Biochemist: A leucine, the last of three in a row along one strand, marks the site on this target, a DUF6894 domain-containing protein from Methylobacteriaceae.

The target sequence is: MTHLYFHCGHSGELLLDYRGADVTDLKEARDRALAVARSVMETAYGHQDFSDWFVCVGDEDDEELMRVPFTSALPTLH

The starting minibinder, 88 residues long, is: NRAAAPHYIIFSSNFEALMATIDRLAEEGEEAAESEEDREAVREIISELRELVYSGGSGGDEKALWDRLHDIARRYLRLMRKLRRKRQ

Structural biologist: That leucine is target L16, and the site also includes an acidic loop, D59 to D62. All structures and binding effects here are computed predictions, not experimental findings.

Biochemist: What do R78N and R85Y do in the binder's third helix?

Structural biologist: The starting design, our reference until something beats it, has no reliable placement on the target, so its residues have no assignable partners. The predicted effect is negative. The variant loses positive charge, but it cannot be placed either, so contacts offer no explanation.

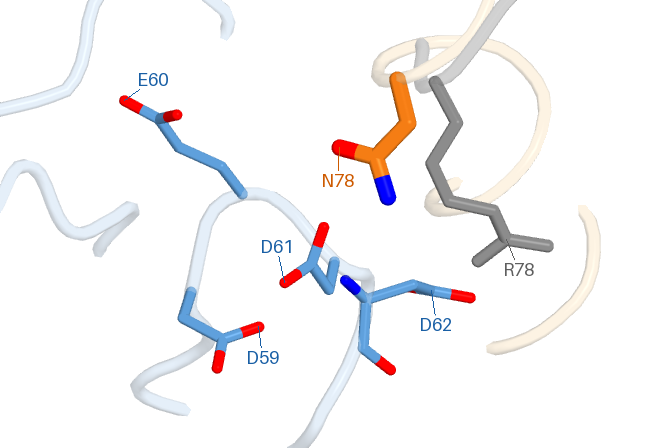
Binder R78N near target D59 to D62, with the old side chain gray, the new one orange and target residues blue. In every panel, a dashed line is a polar contact in that particular model; the text counts only contacts that most of the models share.

Biochemist: And E62H, in the same helix?

Structural biologist: Trading that acid for histidine is about neutral in silico, and the placement stays uncertain.

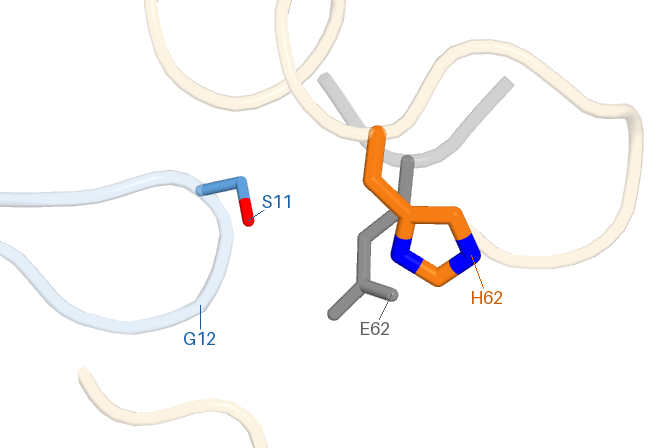
Binder E62H with target S11 and G12.

Biochemist: What about two tyrosines on that helix, H70Y and R81Y?

Structural biologist: The prediction hardly moves. The new rings bring no settled binding mode.

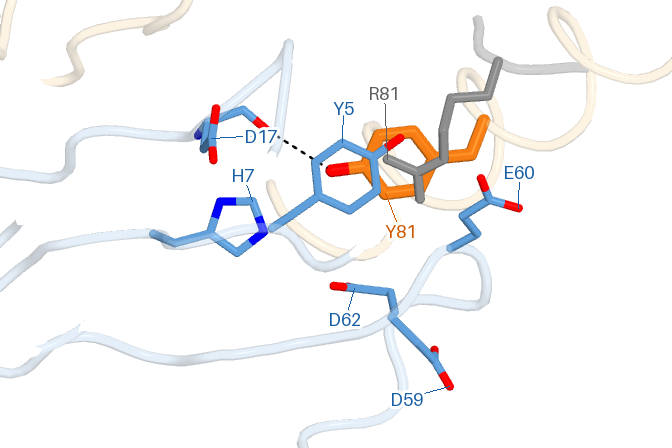
Binder R81Y with target Y5, H7, E60 and D62.

Biochemist: Suppose R81D reverses the charge there.

Structural biologist: That variant underperforms in silico. Repulsion from the target's acidic loop is conceivable, but there is no dependable pose to support it.

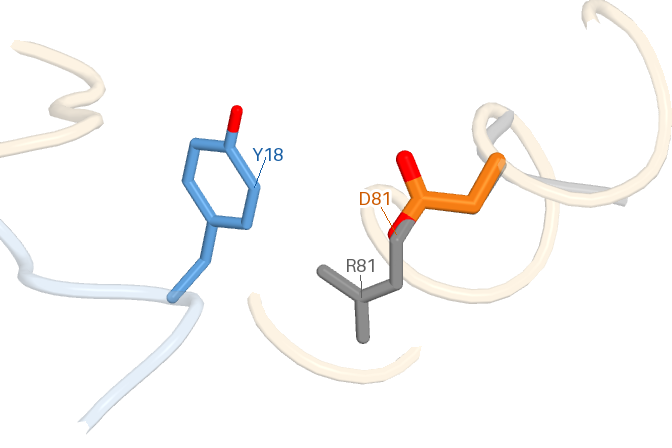
Binder R81D with target Y18, the old binder laid onto the new pose.

Biochemist: How about R81K, which keeps the charge, together with R78L?

Structural biologist: The predicted effect is negative. The interface remains undefined, and neither substitution can be blamed alone.

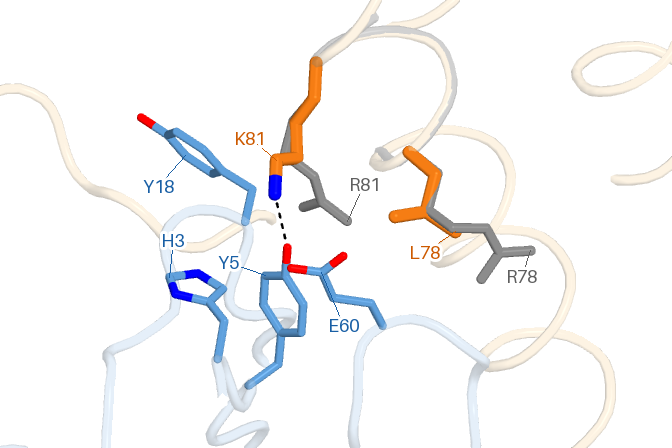
Binder R81K and R78L with target H3, Y5, Y18 and E60, the old binder laid onto the new pose.

Biochemist: What does A4Q do in the binder's opening loop?

Structural biologist: The longer, polar side chain leaves the variant level with the reference in silico, still without a clear position.

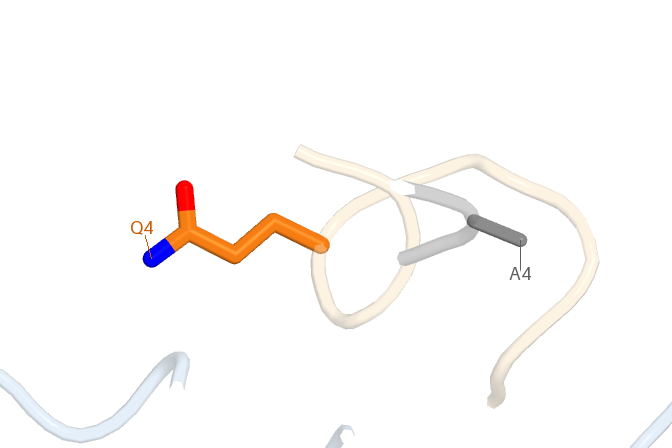
Binder A4Q, the old binder laid onto the new pose, with no target residue close enough to draw.

Biochemist: And F11E in the binder's strand, with R85L in its third helix?

Structural biologist: The pair underperforms in silico. Replacing an aromatic ring with a charge may cost hydrophobic packing, though no trustworthy contacts show this and R85L could also matter.

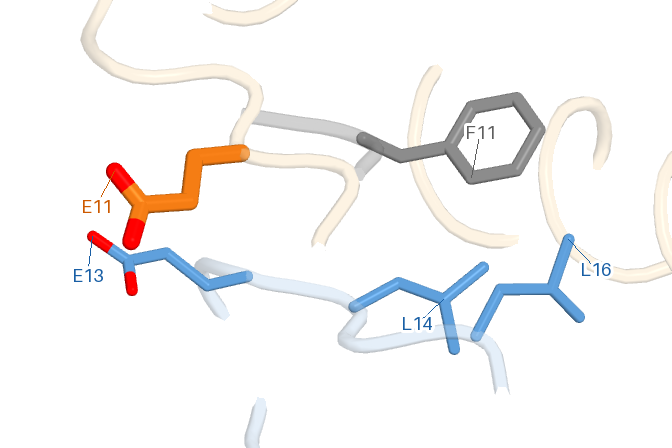
Binder F11E with target E13, L14 and L16.

Biochemist: What of I9L in the strand and K63M in the third helix?

Structural biologist: Their predicted effect is neutral, and the docking is unresolved. The starting design remains the reference.

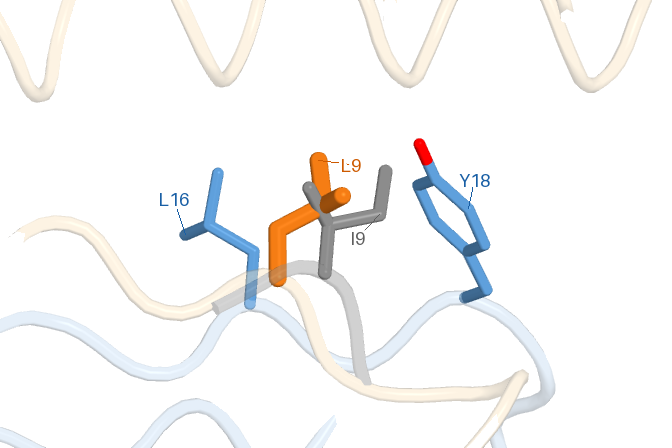
Binder I9L with target L16 and Y18.

Biochemist: What happens with H7G, just before the binder's strand?

Structural biologist: The histidine has no assignable partner. The predicted effect is large and positive, making this variant the reference. The binder now has a defined pose, in which its G7 forms a backbone-to-backbone hydrogen bond with target Y18. Glycine lacks a side chain and allows unusual backbone angles, so it probably lets the chains approach and pair their strands.

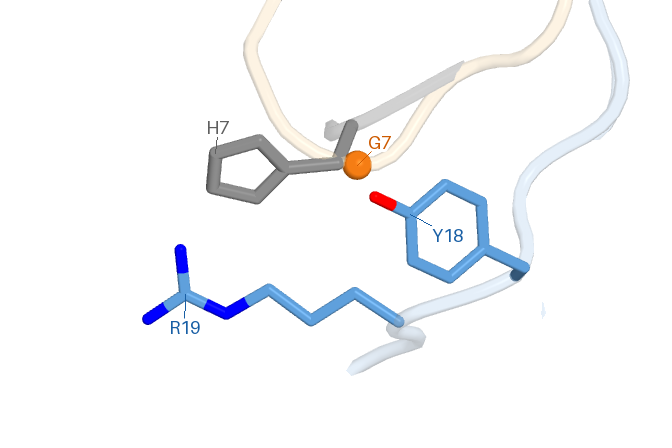
Binder H7G with target Y18 and R19.

Biochemist: From there, how do R74E and R81A fare in the third helix?

Structural biologist: Binder R74 lies against target H7 and D62, while binder R81 touches target Y5 and E60 and hydrogen-bonds to the E60 backbone. The variant underperforms heavily in silico and loses its defined pose. Removing two positive charges and adding a negative one likely suits the acidic loop poorly.

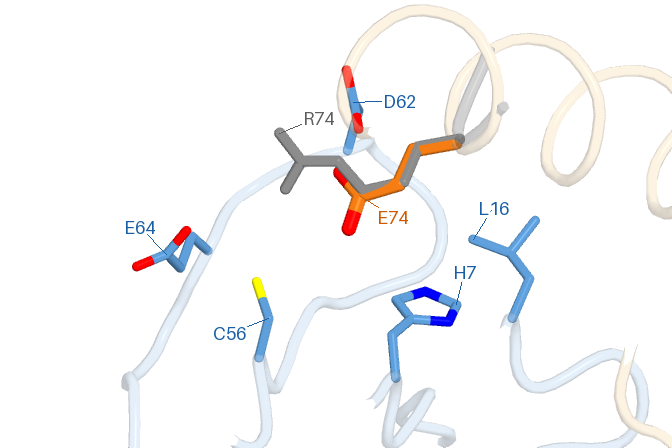
Binder R74E with target H7, D62 and E64.

Biochemist: And Y8M in the strand, with L77R in the third helix?

Structural biologist: Binder Y8 hydrogen-bonds to the backbone of target F6 and rests on target L15, L16 and D17. Binder L77 covers target L16 and Y18. The predicted effect is strongly negative, and no reliable pose survives. Methionine lacks tyrosine's ring and hydroxyl, and arginine brings charge to a hydrophobic patch, so either could be responsible.

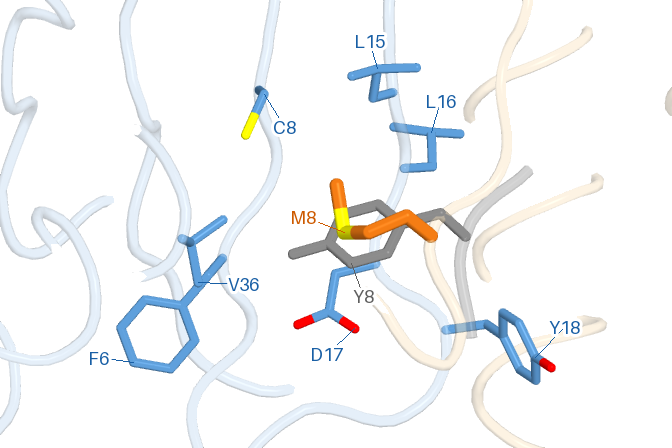
Binder Y8M with target F6, L15, L16 and D17.

Biochemist: What about A4N in the opening loop and S12T in the strand?

Structural biologist: Binder A4 sits against target L15, and binder S12 grazes target G12 and E13. This variant outperforms the reference in silico, so both substitutions carry forward. The asparagine has no persistent target contact, and the threonine only brushes target G12. Contacts don't explain the gain, although threonine's preference for strands might contribute.

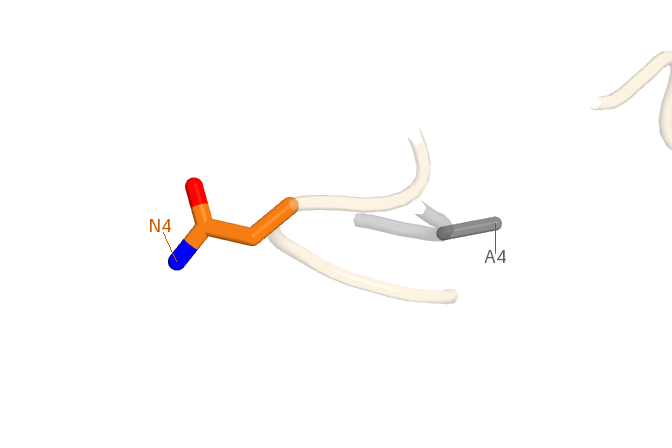
Binder A4N, the old binder laid onto the new pose, with no target residue near enough to show.

Biochemist: How about R2W in the opening loop and A73F in the third helix?

Structural biologist: Binder R2 touches target L15, and binder A73 meets target L16. In silico, the variant underperforms by a wide margin, and its placement becomes uncertain. Phenylalanine may crowd a space that fits alanine, but the tryptophan's share cannot be separated.

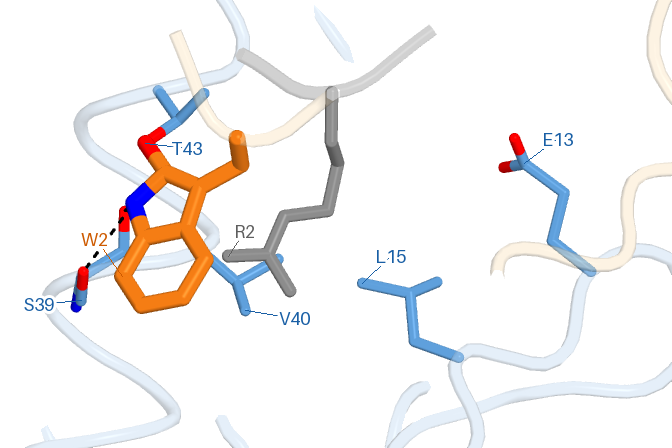
Binder R2W with target E13, L15, S39, V40 and T43.

Biochemist: What if R74N accompanies L77R?

Structural biologist: In this reference, binder R74 touches target H7 and forms salt bridges with target D62 and E64, though it is near the like charge of target R67. Binder L77 still covers target L16 and Y18. The predicted effect is sharply negative, with no dependable pose. Both variants containing L77R fall steeply, suggesting that the patch disfavors charge, but the lost salt bridges could also account for this one.

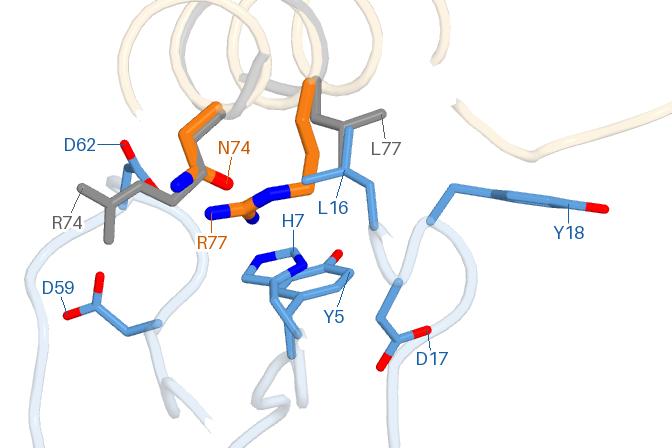
Binder L77R and R74N with target H7, L16, Y18 and D62, the variant laid onto the earlier design's pose.

Biochemist: And I10V in the strand, with E28V in the first helix?

Structural biologist: Binder I10 only skims target E13, L14 and L15, and binder E28 has no lasting target contact. The predicted effect is positive, and this becomes the reference. Each valine keeps much the same relation to the target as its predecessor, but binder I9 gains packing against target L16. The strand may settle differently, though neither substitution can take sole credit.

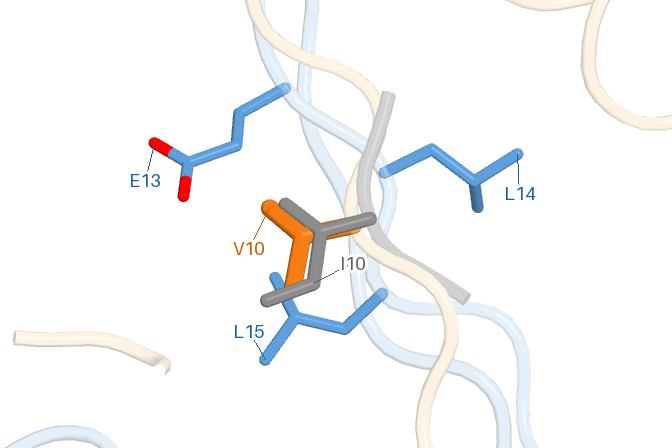
Binder I10V with target E13, L14 and L15.

Biochemist: What do E40R in the second helix and H70F in the third do?

Structural biologist: Binder E40 has no consistent target partner, while binder H70 contacts target H7, L14 and C56. The variant outperforms the reference in silico and replaces it. Binder R40 also lacks a partner, but F70 keeps the histidine's contacts and adds target L16. A larger, nonpolar ring plausibly fits those leucines better, although E40R may contribute. The neutral result with H70Y comes with another substitution and no defined pose, so it is hard to compare.

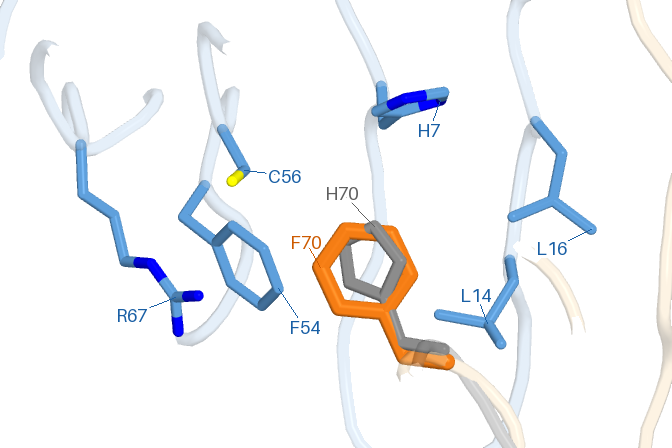
Binder H70F with target H7, L14, L16 and C56.

Biochemist: Which design comes out best overall?

Structural biologist: That one, which far outperforms the start in silico and has a confidently predicted interface. It carries A4N, H7G, I10V, S12T, E28V, E40R and H70F.

Its sequence is: NRANAPGYIVFTSNFEALMATIDRLAEVGEEAAESEEDRRAVREIISELRELVYSGGSGGDEKALWDRLFDIARRYLRLMRKLRRKRQ

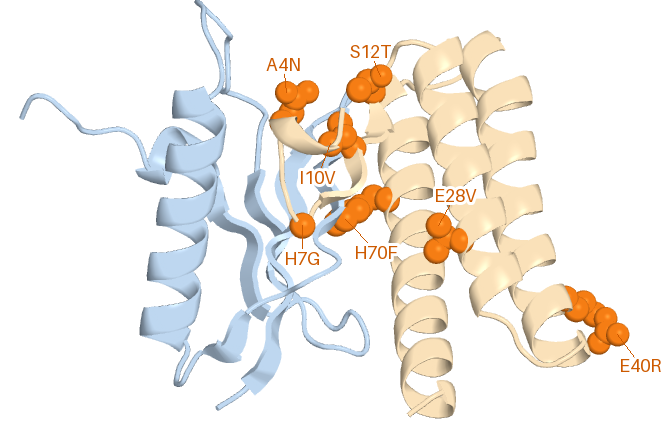
The final complex, with the target pale blue, the binder pale orange and side chains that differ from the start as orange spheres.

Biochemist: So what does this target want from a binder?

Structural biologist: The predictions favor strand pairing, with the backbones of binder G7, I9, F11 and S13 hydrogen-bonded to those of target Y18, L16, L14 and G12, respectively. Glycine at binder position 7 is the only gain traced to a single substitution. Beside it, Y8 offers a ring for packing and a hydrogen bond to the target's F6 backbone.

They also favor hydrophobic cover for target L14, L16 and Y18, supplied by binder I9, F11, W66, F70, L77 and the small A73. The acidic loop suits arginines: binder R74 rests against target H7 and D62, binder R78 and R81 form salt bridges with target D62, and binder R85 forms one with target E60.

They argue against removing those arginines, replacing binder Y8, putting charge at binder positions 11 or 77, or adding bulky aromatics at 2 and 73. Most of those cautions rest on paired substitutions, so each position's share remains an inference.